Biochemist: How does a binder cover exposed hydrophobic side chains while accommodating the charges around them? That is the problem on this largely helical face of a bacterial DinB-like domain-containing protein.

The target is: MLETCRTLGEELVNARLEVEGSNSPYAVVVHCVGVMDFWAGHKVAGRPNHRDRDAEFRAVGTLADLEAQVAAGRQRFVEALTGAEWAAPCVGQDRPETHALPVGRTQGGALVHVLEELCQHRGQVEVTADVLRAGAARDEGRR

The starting 76-residue minibinder is: SQLEKIERKLRVILYEEDGATVVEFGQYKVELLPDGTARITMKLSDNDKGKTETFDEPSITETFEILLAVIFDVPF

Computed backbone of the complex, before any changes:
Amino acid sequence: MLETCRTLGEELVNARLEVEGSNSPYAVVVHCVGVMDFWAGHKVAGRPNHRDRDAEFRAVGTLADLEAQVAAGRQRFVEALTGAEWAAPCVGQDRPETHALPVGRTQGGALVHVLEELCQHRGQVEVTADVLRAGAARDEGRR
Amino acid sequence: SQLEKIERKLRVILYEEDGATVVEFGQYKVELLPDGTARITMKLSDNDKGKTETFDEPSITETFEILLAVIFDVPF
Repeated sequence: MLETCRTLGEELVNARLEVEGSNSPYAVVVHCVGVMDFWAGHKVAGRPNHRDRDAEFRAVGTLADLEAQVAAGRQRFVEALTGAEWAAPCVGQDRPETHALPVGRTQGGALVHVLEELCQHRGQVEVTADVLRAGAARDEGRR
Repeated sequence: SQLEKIERKLRVILYEEDGATVVEFGQYKVELLPDGTARITMKLSDNDKGKTETFDEPSITETFEILLAVIFDVPF
């Protein structure tokens, strides 16, 4: 995920495809950190959570800021798993948008959901990056 | 084709097999056991046909620490 962002560079990592609902590679990675904080930090470890999911998808910044956010998010995630029990119920309260989701029943289910989300978003970032790079190459070739 | 390349990048397969939750993505197959331990299989397909390397992870923390490092492209 981050190697793709590094290769895009500072401008393209914040770029969006010309398609409604497209999210930049930067914003998708920030969203992944939000997923980790909610499902592991809050649902598994019971930490307070003030996640603004919509703000994640509006995020912009530098590659250095992104790397720092991921490093900090990974550290919070690992700390949240201290004492985790796979079959134990989640302890954090659901949000309205997650209330009906069965993945939040057990701590193992919440952690599998983190993995599912991150793997899907890794593919999303790679495809978005391929299209962004192809667009940049076409513009260069026209000139 | 470009569609086949896009499909490979988006392909994440989640299923249950023999009491394990299985996640397949990219060159990885991850078998998550009910106790939170994992077997991580990585294809080394660029070298030989179907070459793999398998890791057994004894804890939830170690399992997910490795999986996140792989997904984010950061050192273990």

Structural biologist: The binder lays its second helix along the target, reaching toward target V127 with its first helix and target V112 and W86 with its strands. All structures and outcomes here are predictions, with no measurements behind them. Each mutant is built on the running best, and its swaps carry forward only if it improves on that design.

Biochemist: Take K to H at position 9, L to V at 67 and I to D at 71. These helical residues touch target E126, V127 and D130; L115; and L118 and C119, respectively. Is recognition compromised?

Structural biologist: Yes, predicted recognition is severely compromised, and no reliable bound arrangement emerges. Burying aspartate among hydrophobic groups is a plausible cost, though the swaps are not separated.

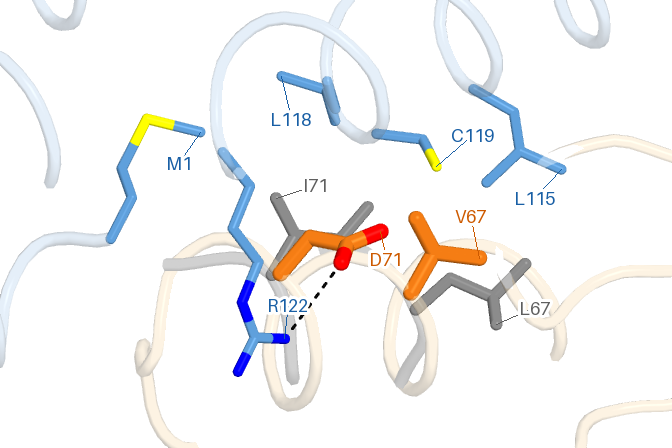
I to D at 71 and L to V at 67 near target L115, L118 and C119, with old side chains gray, new ones orange and target residues blue. Here and below, any dashes link polar atoms that lie close in one sampled model; the description keeps to bonds found in a majority of the models.

Biochemist: Binder L10 rests against target G123 and V127, and binder I71 against L118 and C119. Would you expect L to F at position 10 with I to V at 71 to destabilise the complex?

Structural biologist: Yes, it is likely destabilised. The phenylalanine only grazes target G123, while the valine keeps L118 but loses C119. Both remain hydrophobic, so shape probably matters.

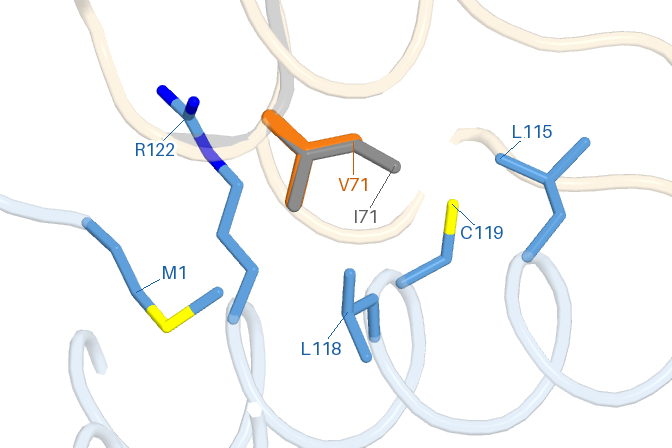
I to V at 71 near target L118, C119 and R122.

Biochemist: Binder F64, in the second helix, nestles among target F77, L81, W86, L111 and L115; the tail's V74 meets target R74. Identify the impact of F to R at position 64 with V to I at 74.

Structural biologist: Predicted binding strength decreases sharply, without a dependable placement. Arginine in that hydrophobic pocket seems the likelier culprit, since burying charge costs hydration.

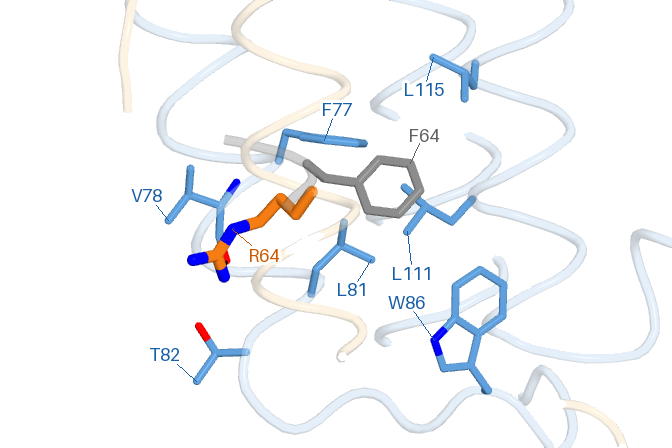
F to R at 64 among target F77, L81, W86, L111 and L115.

Biochemist: Should I prioritize T to I at position 21 with A to P at 69? The second-strand threonine contacts target V112, and the second-helix alanine skims target R74.

Structural biologist: Yes, predicted binding rises, making this the running best. Isoleucine keeps target V112, while the proline and binder L68 settle against target R74, although binder D73 loses its salt bridge to target R122. Better nonpolar contact at either site could explain the gain.

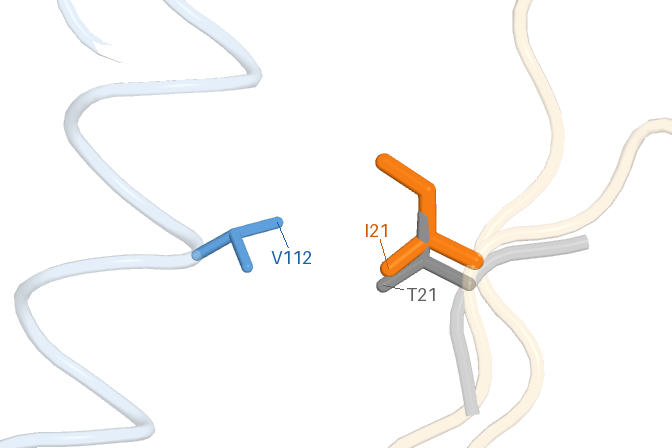
T to I at 21 beside target V112.

Biochemist: What happens to predicted affinity with L to F at position 33, P to Q at 69 and V to E at 74? The third-strand leucine brushes target W86; the others contact target R74.

Structural biologist: It holds roughly steady. The new residues only graze target W86, R74 and M1, respectively, while binder I71 gains contact with target R122. Close packing from positions 69 and 74 appears dispensable.

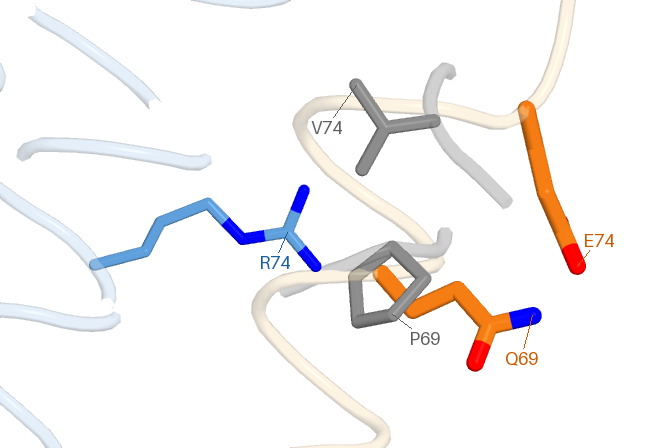
V to E at 74 and P to Q at 69 near target R74, with the old binder overlaid on the new pose.

Biochemist: Does the model bind better with R to E at position 8 and P to D at 69? The first-helix arginine has no lasting target contact; the proline meets target R74.

Structural biologist: No, predicted binding is worse, even though the aspartate forms a salt bridge with target R74. The glutamate finds no steady partner, and the contacts do not explain the decline.

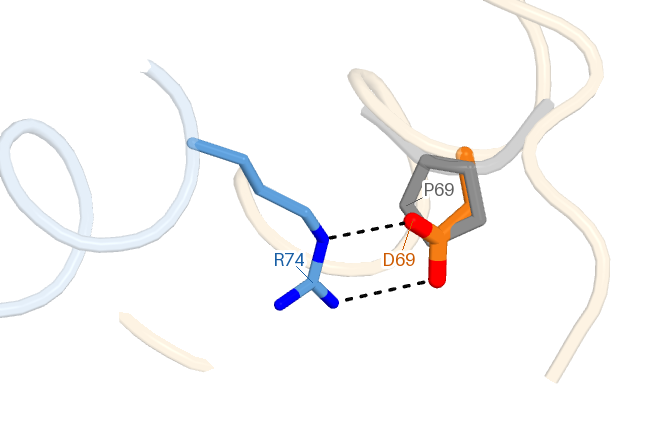
P to D at 69 beside target R74.

Biochemist: Binder I6, in the first helix, skims target V127; L32, in its third strand, leans on target W86. Does I to V at position 6 with L to I at 32 compromise recognition?

Structural biologist: No, predicted recognition is essentially unaffected. Both contacts persist, as seems reasonable for such similar aliphatic side chains.

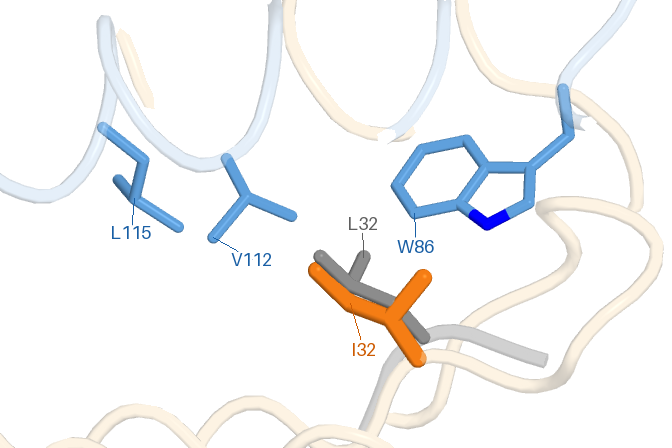
L to I at 32 near target W86, V112 and L115.

Biochemist: Would you expect L to T at position 10, V to L at 12 and F to Y at 76 to destabilise the complex? The leucine covers target G123 and V127, the first-strand valine covers C119 and Q120, and the terminal phenylalanine brushes R74.

Structural biologist: Yes, it is likely much less stable. Threonine loses target V127, leucine loses Q120, and tyrosine still only brushes R74. Binder K9 also loses its salt bridge to target D130, suggesting a disturbed fit around the first helix.

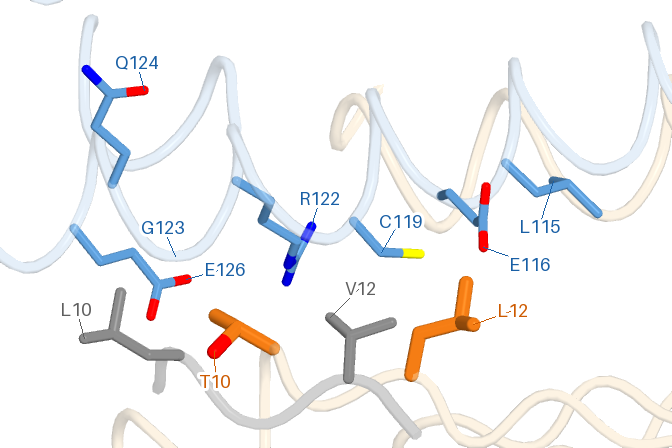
V to L at 12 and L to T at 10 near target C119 and G123.

Biochemist: Identify the impact of P to V at position 34, E to M at 65 and D to M at 73. The third-strand proline grazes target W86. In the second helix, the glutamate touches target V78, and the aspartate hydrogen-bonds to the backbone of target M1 and E3.

Structural biologist: Computed binding strength decreases greatly, leaving no trustworthy arrangement. Methionine cannot reproduce the aspartate's side-chain hydrogen bonds, which may contribute.

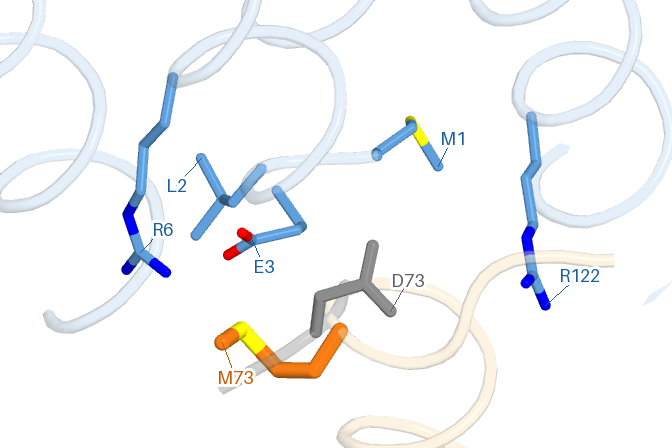
D to M at 73 near target M1, E3 and R6.

Biochemist: Should I prioritize K to R at position 9, I to Y at 71 and F to W at 72? The lysine pairs with target D130, the isoleucine meets L118 and C119, and the phenylalanine sits among target M1, C32, M36, V70 and L118.

Structural biologist: No, predicted binding falls steeply. Arginine pairs with target E126 instead. The larger rings add contacts, but binder L10, V12 and L14 lose target V127, Q120 and V112, respectively. Extra bulk may shift the binder.

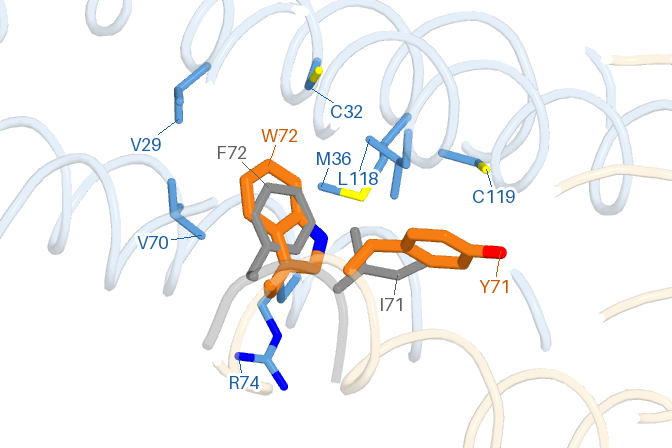
F to W at 72 and I to Y at 71 near target V29, M36, L118 and C119.

Biochemist: What happens to modelled affinity with I to V at position 21, P to A at 34 and P to K at 69? These contact target V112, W86 (faintly) and R74, respectively.

Structural biologist: It stays about level. The first two contacts survive, and lysine seems tolerated despite the nearby positive charge of target R74.

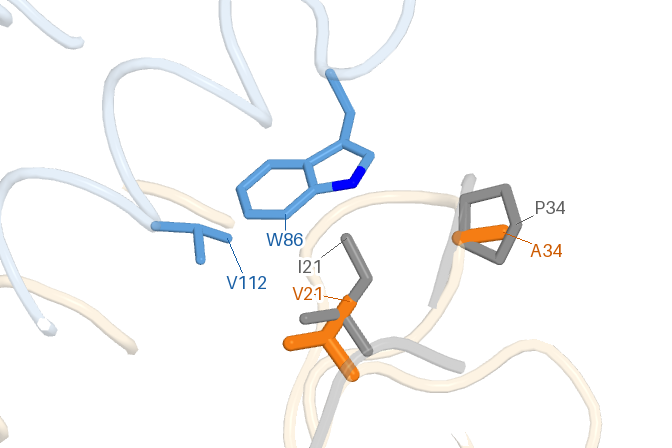
I to V at 21 and P to A at 34 near target V112 and W86.

Biochemist: Binder L68 lies against target R74 and F77. Does the model bind better with L to G at position 68?

Structural biologist: No, predicted binding is worse. Glycine makes no lasting contact, and the strand contacts rearrange. It probably leaves a gap and may loosen the second helix.

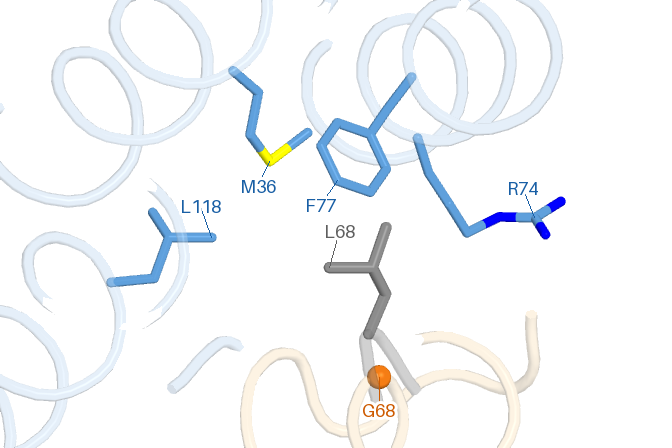
L to G at 68 near target M36, R74 and F77.

Biochemist: Does L to F at position 10 alone compromise recognition? That leucine spans target G123 and V127.

Structural biologist: Yes, predicted recognition suffers badly. The ring loses target V127 and only skims R122 and G123. The surface over that glycine apparently suits leucine better than a rigid aromatic ring.

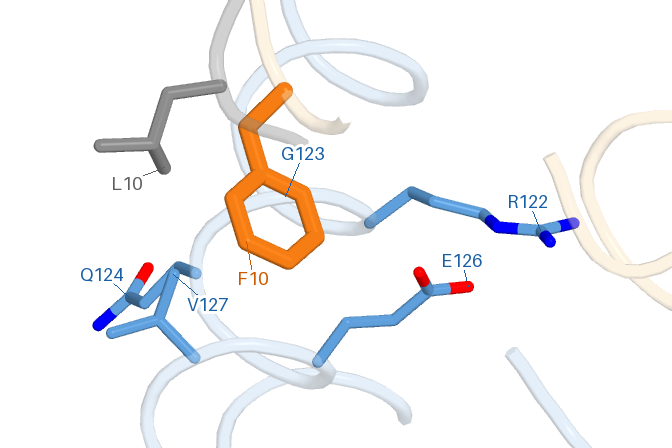
L to F at 10 near target R122, G123 and V127.

Biochemist: Would you expect L to Q at position 32, T to V at 61 and P to E at 75 to destabilise the complex? The leucine meets target W86, the second-helix threonine brushes V78, L81 and T82, and the tail proline's backbone hydrogen-bonds to target R74.

Structural biologist: Yes, it is likely strongly destabilised. Glutamine trades target W86 for V112, valine contacts L81, and glutamate has no steady partner. Binder L14 and I21 lose target V112, so a polar group may be disrupting this hydrophobic patch.

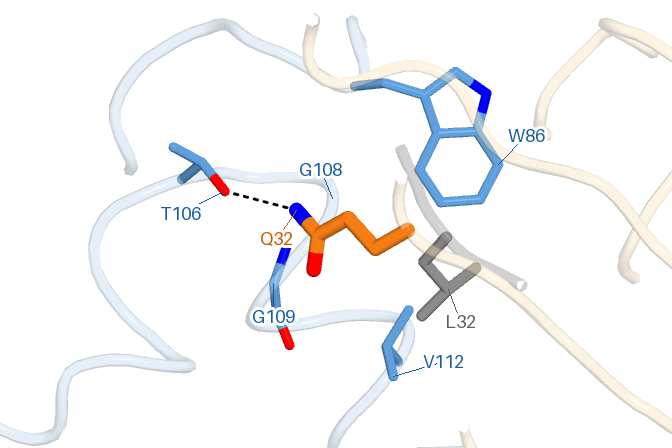
L to Q at 32 near target W86 and V112, with the old binder overlaid on the new pose.

Biochemist: Identify the impact of V to Y at position 23, I to T at 60 and E to F at 65. The second-strand valine touches target L115, the second-helix isoleucine A84 and W86, and the glutamate V78.

Structural biologist: Predicted binding strength drops sharply, with no convincing docked structure. Crowding by the rings or lost hydrophobic cover on target W86 could be responsible.

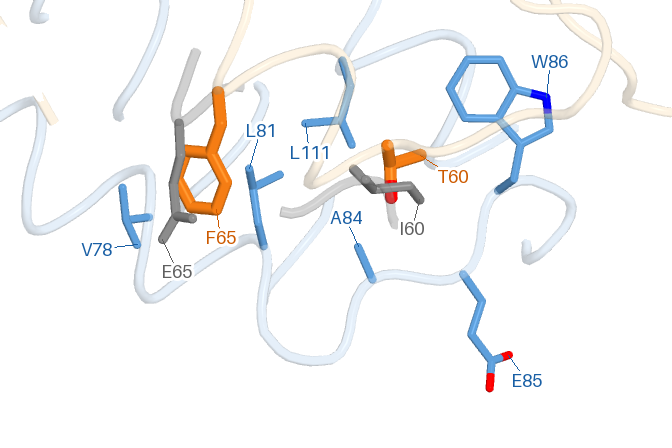
I to T at 60 and E to F at 65 near target V78, A84 and W86.

Biochemist: Should I prioritize G to S at position 36, in a loop, with T to S at 61 and F to N at 76? They lightly touch target W86; V78, L81 and T82; and R74, respectively.

Structural biologist: No, expected binding falls. Binder S36 lies against target W86 and hydrogen-bonds to its backbone, while the other two remain marginal. These contacts leave the loss unexplained.

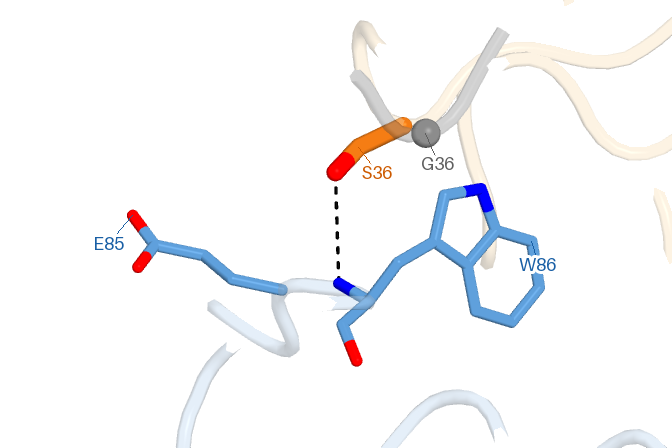
G to S at 36 beside target E85 and W86.

Biochemist: Binder G26 sits in a loop without a lasting target partner. What happens to predicted affinity with G to Q at position 26?

Structural biologist: It rises, and this mutant becomes the running best. Glutamine lies along target R122 and hydrogen-bonds to both R122 and E126, while the backbones of binder V70 and I71 also bond to that arginine. An amide both donates and accepts hydrogen bonds, which probably suits this oppositely charged pair.

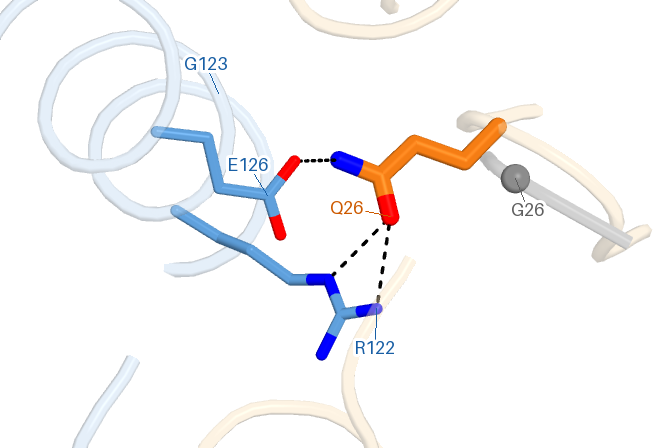
G to Q at 26 near target R122 and E126.

Biochemist: Does the model bind better with P to V at position 34, A to N at 38 and V to G at 74? The proline grazes target W86, the fourth-strand alanine has no steady contact, and the valine's backbone now bonds to target R122.

Structural biologist: Yes, predicted binding is better, so this becomes the running best. Binder V34 and N38 both meet target W86, with the asparagine also bonding to its backbone and touching target E85. Glycine only skims target R122. Enclosing the tryptophan may help, but no swap earns sole credit.

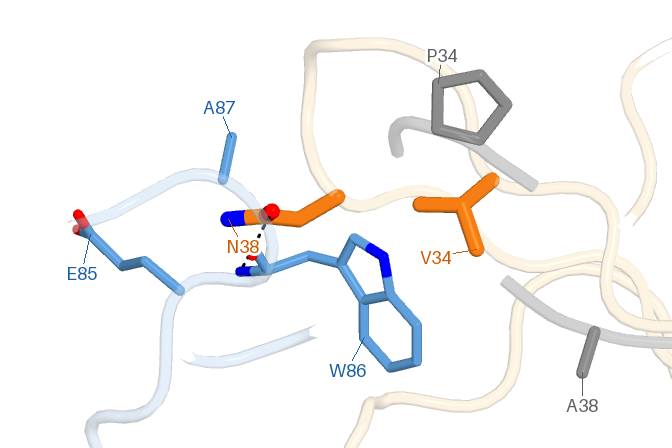
A to N at 38 and P to V at 34 near target E85 and W86, with the old binder overlaid on the new pose.

Biochemist: Binder S59, in a loop, has no persistent target contact. Does S to T at position 59 compromise recognition?

Structural biologist: No, predicted recognition is about the same, presumably because threonine also stays clear of the target.

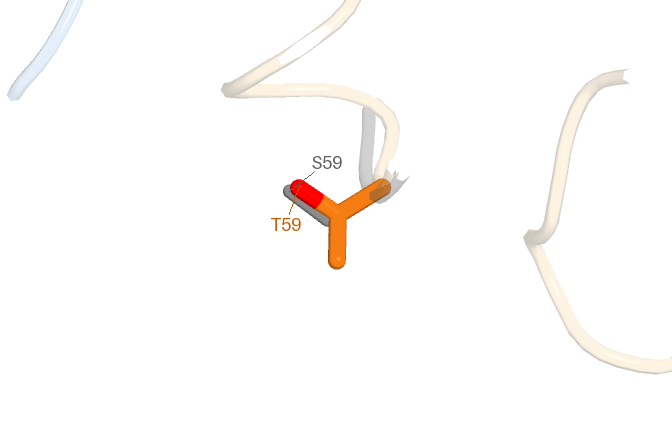
S to T at 59, with no target residue close enough to draw.

Biochemist: Which design comes out best overall?

Structural biologist: The one carrying T to I at 21, G to Q at 26, P to V at 34, A to N at 38, A to P at 69 and V to G at 74. It has a confidently modelled interface and is predicted to bind far better than the start.

Its sequence is: SQLEKIERKLRVILYEEDGAIVVEFQQYKVELLVDGTNRITMKLSDNDKGKTETFDEPSITETFEILLPVIFDGPF

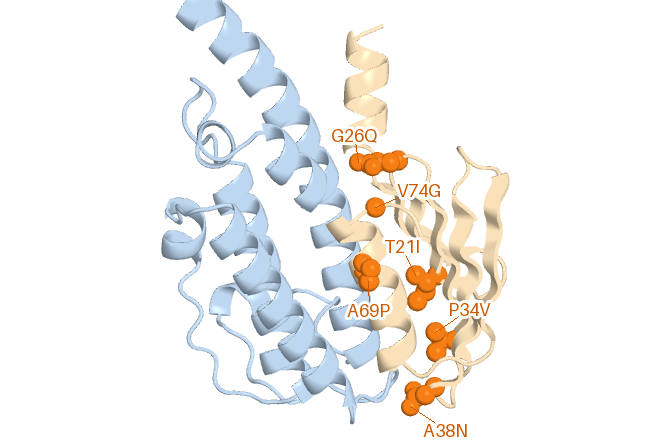
The whole final complex, with the target pale blue, the binder pale orange and side chains that differ from the start as orange spheres.

Biochemist: So what does this target want from a binder?

Structural biologist: The predictions favor a closely fitted hydrophobic helix face: binder F64 in the pocket around target F77 and L115, binder L68 alongside, and binder I71 and F72 around target L118. They favor leucine at binder position 10 over target G123 and V127, and aliphatic residues at 12 and 21. At the rim, they favor binder Q26 bridging target R122 and E126 and, less separably, retaining binder K9 and D73 and placing V34, N38 and I60 around target W86.

They argue against phenylalanine at 10 and glycine at 68. Combined swaps also warn against charge at 64 or 71, larger aromatics at 71 and 72, and polar residues at 10, 32 or 60. An added salt bridge or hydrogen bond does not by itself guarantee better predicted binding.